# A minibinder against the strands of a DUF4286 protein

A phenylalanine stood out on one strand of the target, a bacterial DUF4286 family protein. An 80-residue minibinder surrounded it, laying its first helix across the target's sheet and pairing its second strand with the sheet's edge. Every structure and binding outcome described here was computed, not measured.

Target sequence: MIINTTFHVAYEVEPDFKKWILNTYIPYANVDCGLSDPLFMRILADMEGGTGYAVQLKSASVEATEQWLECQQPVKLAEMSSIWADKVMYFTTIMEEVAP

Starting binder: SGKIYETTYEVEAEDADGRIHVVRLRNRGEATDASERLQRELMRVALQHNIEIILKEFGATRVDRSKERIIDAIMDQVNQ

That phenylalanine was target F91. Each candidate carried mutations in the binder and was compared with the parent, the best design so far. Mutations were carried forward only when a candidate became the new parent.

## Strand 2 and the edge of the target's sheet

The first candidate combined E30R and F58D. Binder E30 had hydrogen-bonded to target Y90, and F58 had rested against target E97. Due to these mutations, the predicted interaction was severely undermined. No reliable complex emerged, so the new contacts were unknown. Aspartate near E97 may have been repelled, and arginine may have been a poor partner for Y90.

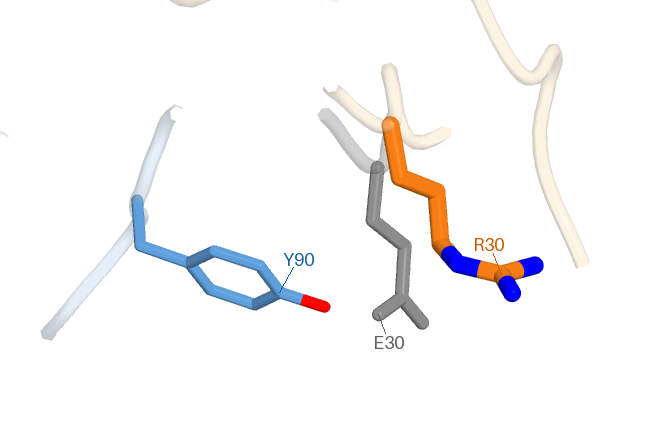
E30R beside target Y90, with the old side chain gray, the new one orange and target residues blue. In every panel, a dashed line is a polar contact in that particular model; the description keeps to bonds found in a majority of the models.

Next came R24F and A46M. Binder R24 had made a backbone hydrogen bond and a salt bridge with target E96 and touched V98, while A46 sat against target T6 and F91. Introduced into this binder, the pair was a large setback for predicted binding. F24 kept all but the salt bridge. M46 touched the same neighbors as alanine, but contacts disappeared elsewhere, suggesting that its bulk displaced the helix.

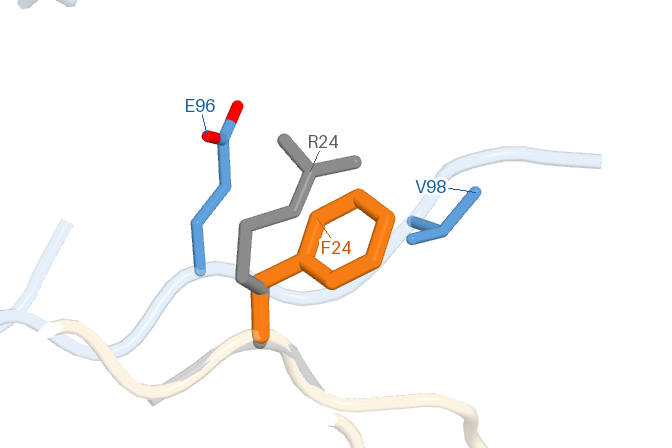
R24F beside target E96 and V98.

The binder was then altered by V22D and F58E. Its V22 had paired backbones with target V98, and F58 had met target E97. Its predicted grip was greatly loosened, and the model could not place it with confidence. Aspartate favors strands much less than valine does, and both mutations brought negative charge toward an already acidic stretch.

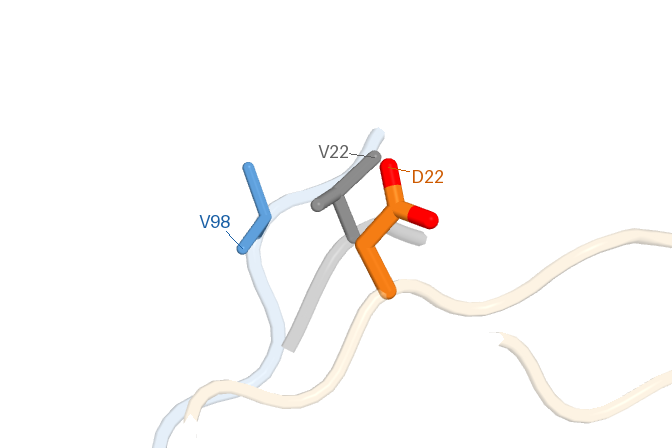
V22D beside target V98.

## Around target M89 and F91

S35T and L42H followed. Binder S35 had touched target M89, and L42 had nestled among target T6, F7, H8, M47, M89, Y90 and F91. Taken as a whole, the variant was predicted to bind about as tightly as the parent. T35 also reached target D86, while H42 lost M89 but hydrogen-bonded to T6. This partly polar pocket apparently accommodated a small polar ring.

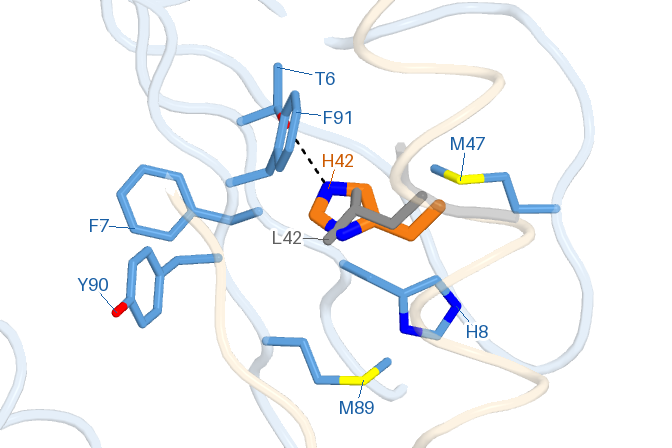
L42H among target T6, F7, H8, M47, M89, Y90 and F91.

Another candidate joined R28S with L47M. Binder R28 had formed a salt bridge with target E70 and hydrogen bonds to the backbones of L69 and T92; L47 had touched target F91. As a result of the mutations, predicted affinity was lost. The new methionine still met F91, but S28 kept only the backbone pairing with T92. Serine's short, uncharged side chain was a plausible cause.

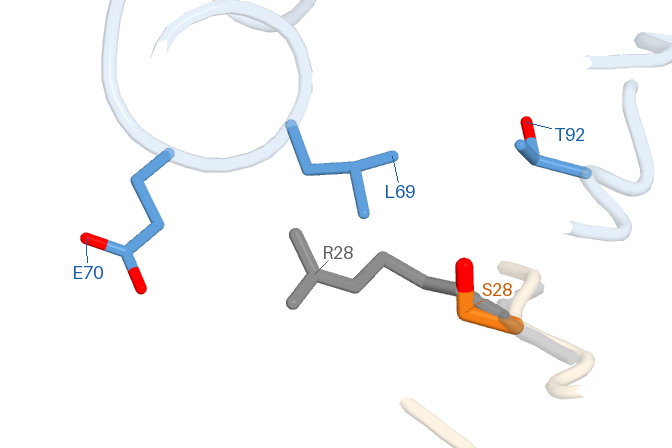
R28S near target L69, E70 and T92.

N27E and L38E replaced a binder asparagine that had touched target F91 and hydrogen-bonded to T93, and a leucine lying against target H8 and M89. In the prediction, the pair seemed to hurt binding. E27 preserved the asparagine's contacts, whereas E38 left H8 and only grazed M89. A carboxylate probably covered that patch less well than leucine.

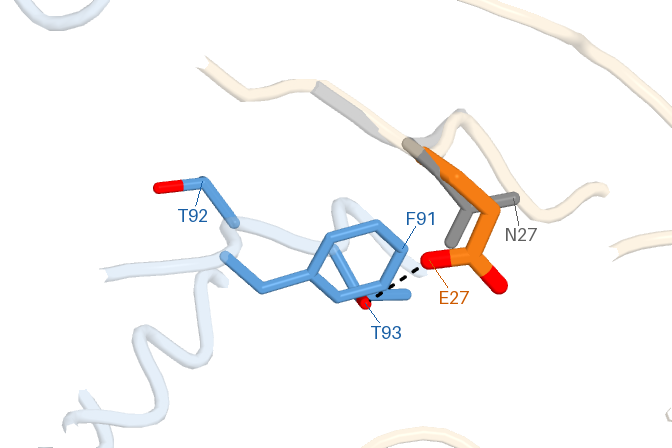
N27E beside target F91, T92 and T93.

## The binder's body and the middle of strand 2

Y9E, in the binder's first strand, was paired with I71V, in its second helix. Neither original residue had touched the target consistently. Due to these mutations, the predicted interaction was reinforced, and this candidate became the parent. The new residues also stayed clear of the target, and binder H49 lost its hydrogen bond to target N4. The contacts did not explain the gain.

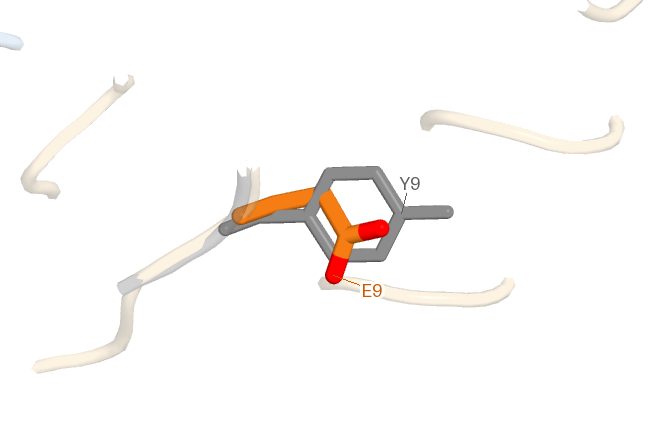
Y9E, with no target residue close enough to be drawn.

R26K and N27Q changed neighbors on strand 2. Binder R26 had formed a salt bridge with target E66 and paired backbones with I94; N27 had touched target F91 and hydrogen-bonded to T93. Introduced into the new parent, these conservative mutations were a major setback for predicted binding. The backbone pairing survived, but the salt bridge and the bond to T93 did not. Glutamine's extra carbon may have put its amide out of position.

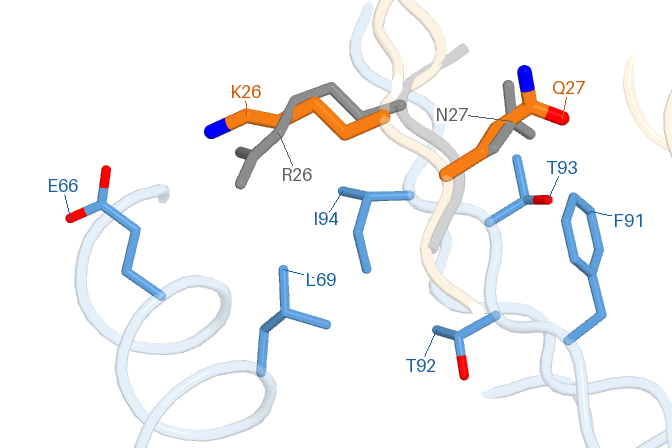
R26K and N27Q near target E66, L69 and F91 through I94.

The binder was next altered by G29A and L38R. Its G29 had only brushed target Y90 and F91, while L38 had covered target H8 and M89. Its modelled grip was thereby loosened. A29 gained contact with F91, but R38 met only M89. Both charges tried at position 38 had now lost H8, hinting at a preference for a nonpolar side chain.

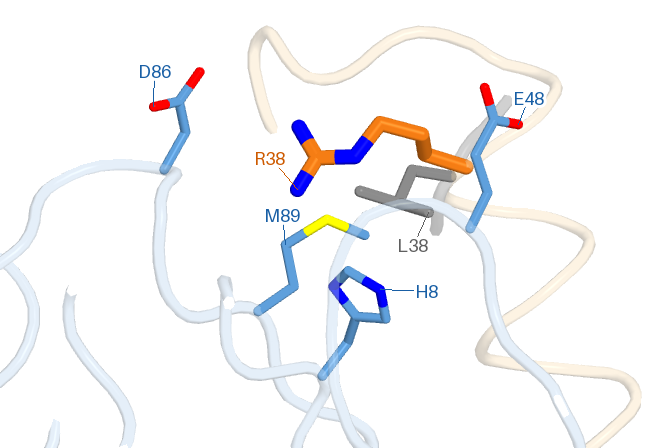
L38R near target H8, E48, D86 and M89.

L25Y and F58L came next. Binder L25 had rested on target T93, and F58 on target E97. Taken together, the predictions indicated, they might well make the variant bind less tightly than the parent. Y25 extended to target M95, which binder V23 no longer touched, and L58 nearly lost E97. Leucine may have lacked the ring's reach, although tyrosine could also have crowded its neighbors.

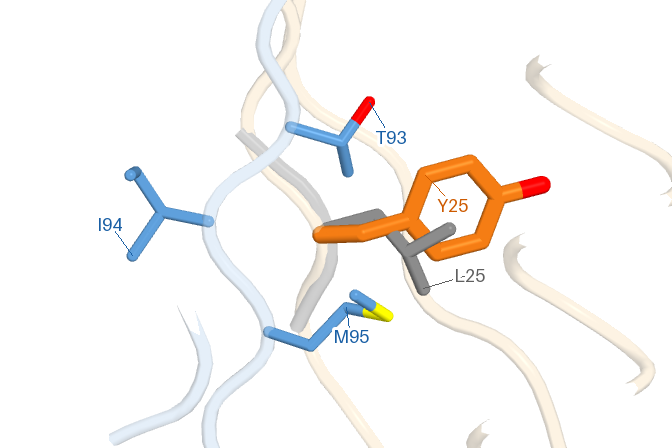
L25Y beside target T93, I94 and M95.

R26V and M43V replaced the binder arginine that had bridged to target E66 and a methionine lying against target F91. As a result, predicted affinity was neither gained nor lost to any clear degree. V26 kept the backbone bond to target I94, and V43 still touched F91. The E66 salt bridge thus looked dispensable, which cast more suspicion on N27Q in the earlier pair.

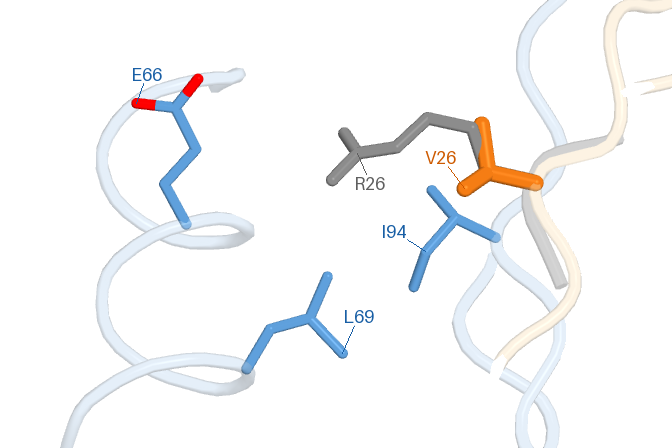
R26V near target E66, L69 and I94.

## Helix 1 across the sheet

N50K was combined with E57Q. Binder N50 had hydrogen-bonded to target N4 and T93 and touched M95; E57 had touched target I2 and formed a salt bridge with K58. In the model, the pair seemed to hurt binding badly. K50 traded both hydrogen bonds for one to target T6, while Q57 lost the salt bridge and most of its contact with I2. Either a long cation in a snug site or the missing acid could have been responsible.

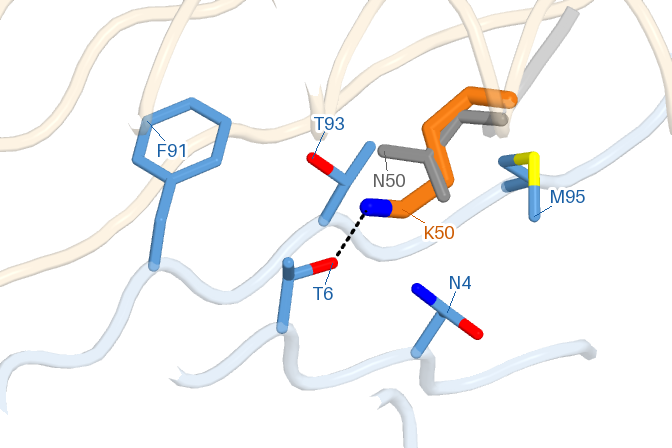
N50K among target N4, T6, F91, T93 and M95.

A46S and E57R changed the binder alanine against target T6 and F91 and, again, the partner of target K58. Due to these mutations, the predicted interaction was deeply undermined. S46 added a hydrogen bond to T6, but R57 made no salt bridge and scarcely reached target I2. Both replacements of E57 had accompanied large losses, consistent with K58 favoring an opposite charge.

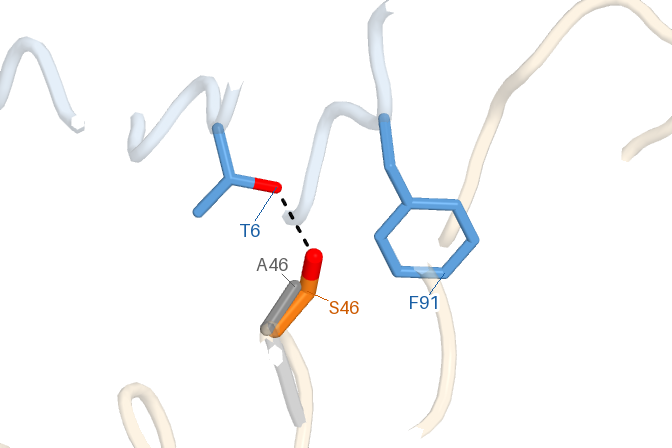
A46S beside target T6 and F91.

R24N and N50D followed. In this parent, binder R24 had paired backbones with target E96 and touched V98, while N50 had bonded to target N4 and T93. Introduced together, they were a roughly neutral change for predicted binding. N24 lost V98 but kept the backbone bond. D50 preserved all of asparagine's contacts, probably because, unlike lysine, it had nearly the same shape.

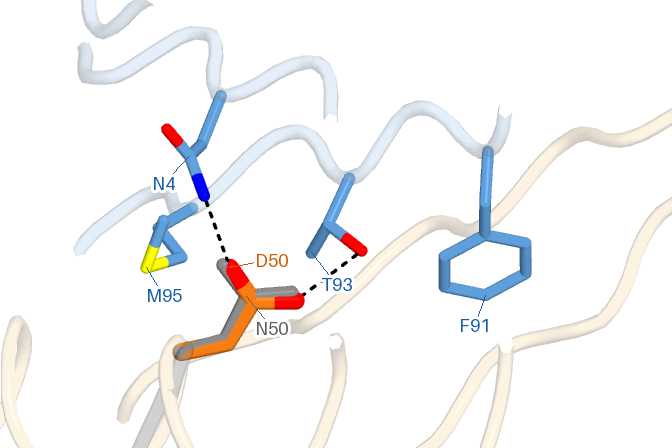
N50D among target N4, F91, T93 and M95.

The binder was then altered by V23D and A46L. Its V23 had touched target M95, and A46 had sat against target T6 and F91. Its predicted grip was drastically loosened, with no trustworthy arrangement of the two proteins. Aspartate may have weakened the strand, and leucine, like methionine before it, may have overfilled the space beneath the helix.

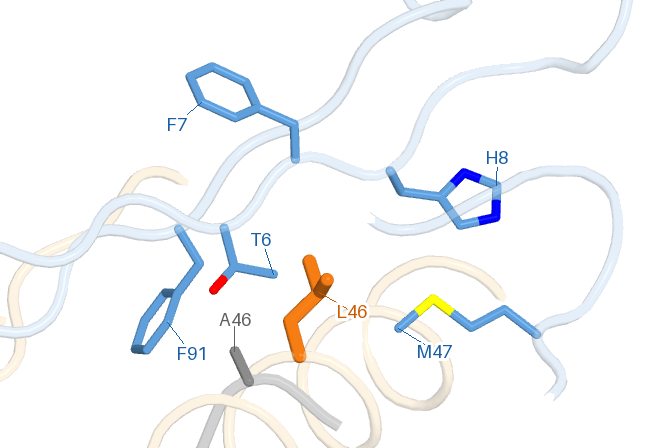
A46L near target T6, F7, H8, M47 and F91.

R28W and L42F put aromatic rings in place of the binder arginine that had engaged target L69, E70 and T92 and the leucine in the pocket beside target F91. On the prediction, this variant might well bind less tightly than the parent. F42 retained every pocket contact, but W28, like serine earlier, kept only the backbone bond to T92. The shared loss pointed to arginine's side chain, though crowding by F42 remained possible.

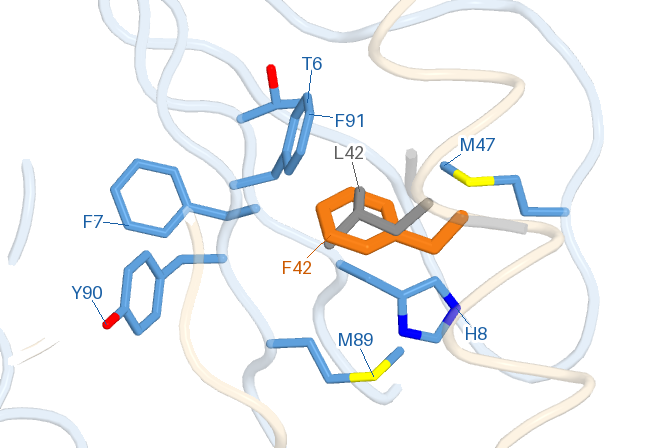
L42F among target T6, F7, H8, M47, M89, Y90 and F91.

## The strand's ends and the start of helix 1

R24I and E30D changed the binder's contacts with target E96 and V98 at one end of strand 2 and with target Y90 at the other. As a result of the pair, predicted affinity was lost. Both new residues kept their predecessors' contacts, although binder R28 lost its bond to target L69. The shorter aspartate may have pulled on the strand, but the contacts offered no clear explanation.

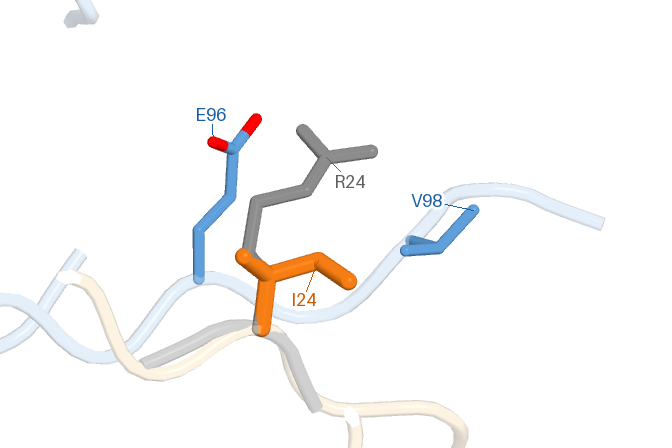
R24I beside target E96 and V98.

R24M was paired with E41T. Binder R24 had met target E96 and V98; E41 had touched target M47 and bonded to the backbone of E48, close to that residue's like charge. In the model, the mutations seemed hardly to matter for binding. M24 kept only the backbone bond, and T41 had no lasting target contact. Relief of repulsion may have offset the lost contacts.

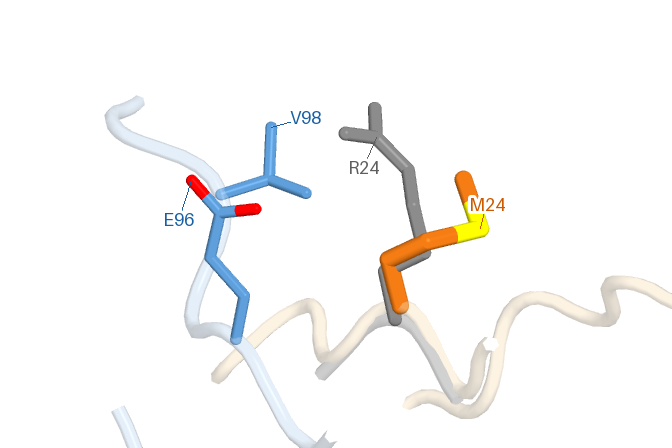
R24M beside target E96 and V98.

M43I was combined with R65M. Binder M43 had lain against target F91, while R65, in a loop, had made no consistent target contact. Due to these mutations, the predicted interaction was reinforced, and this candidate became the parent. The new isoleucine still touched F91, and M65 stayed off the target. Binder I74 also reached F91, but it had done so in weaker candidates too. Isoleucine may have fitted the ring better, though neither mutation was tested alone.

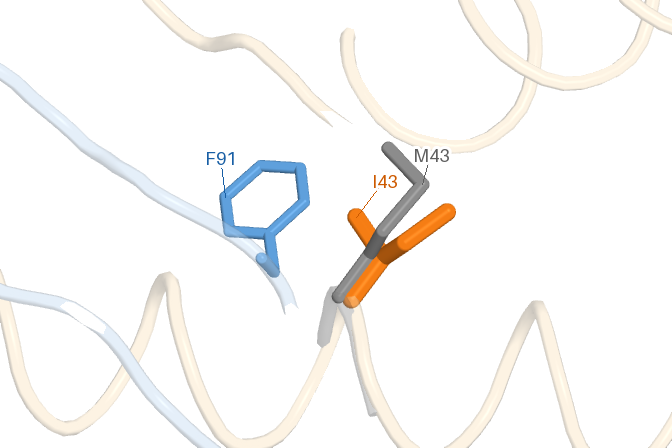
M43I beside target F91.

## What the target wanted

The best design carried Y9E, I71V, M43I and R65M. Its interface was modelled with confidence, and it was predicted to bind better than the start.

Final binder: SGKIYETTEEVEAEDADGRIHVVRLRNRGEATDASERLQRELIRVALQHNIEIILKEFGATRVDMSKERIVDAIMDQVNQ

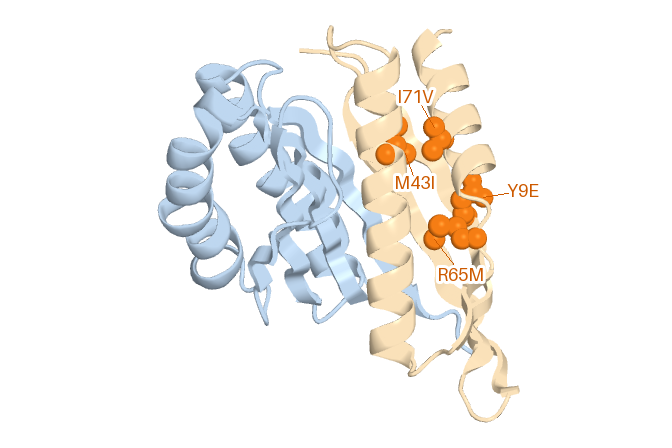
The final complex, with the target pale blue, the binder pale orange and side chains that differ from the start as orange spheres.

Because mutations came in pairs, preferences at single positions remained inferences. The predictions favored a strand whose positions 22, 24, 26 and 28 paired backbones with target V98, E96, I94 and T92. Side chains at 24 and 26 could be replaced in some combinations, whereas the better designs kept N27 for target T93, R28 for E70 and E30 for Y90.

They also favored a largely nonpolar surround for target F91, built from binder positions 42, 43, 46 and 47, with alanine at 46 and leucine, or possibly histidine, at 42. Leucine suited position 38, against target H8 and M89. Farther along the helix, the preferences were a short hydrogen-bonding residue at 50, glutamate at 57 opposite target K58, and phenylalanine at 58.

The changes to avoid, by these predictions, were aspartate at binder positions 22 or 23, longer side chains at 27, charge at 38, bulk at 46, lysine at 50, loss of the acid at 57, and an acid at 58 facing target E97.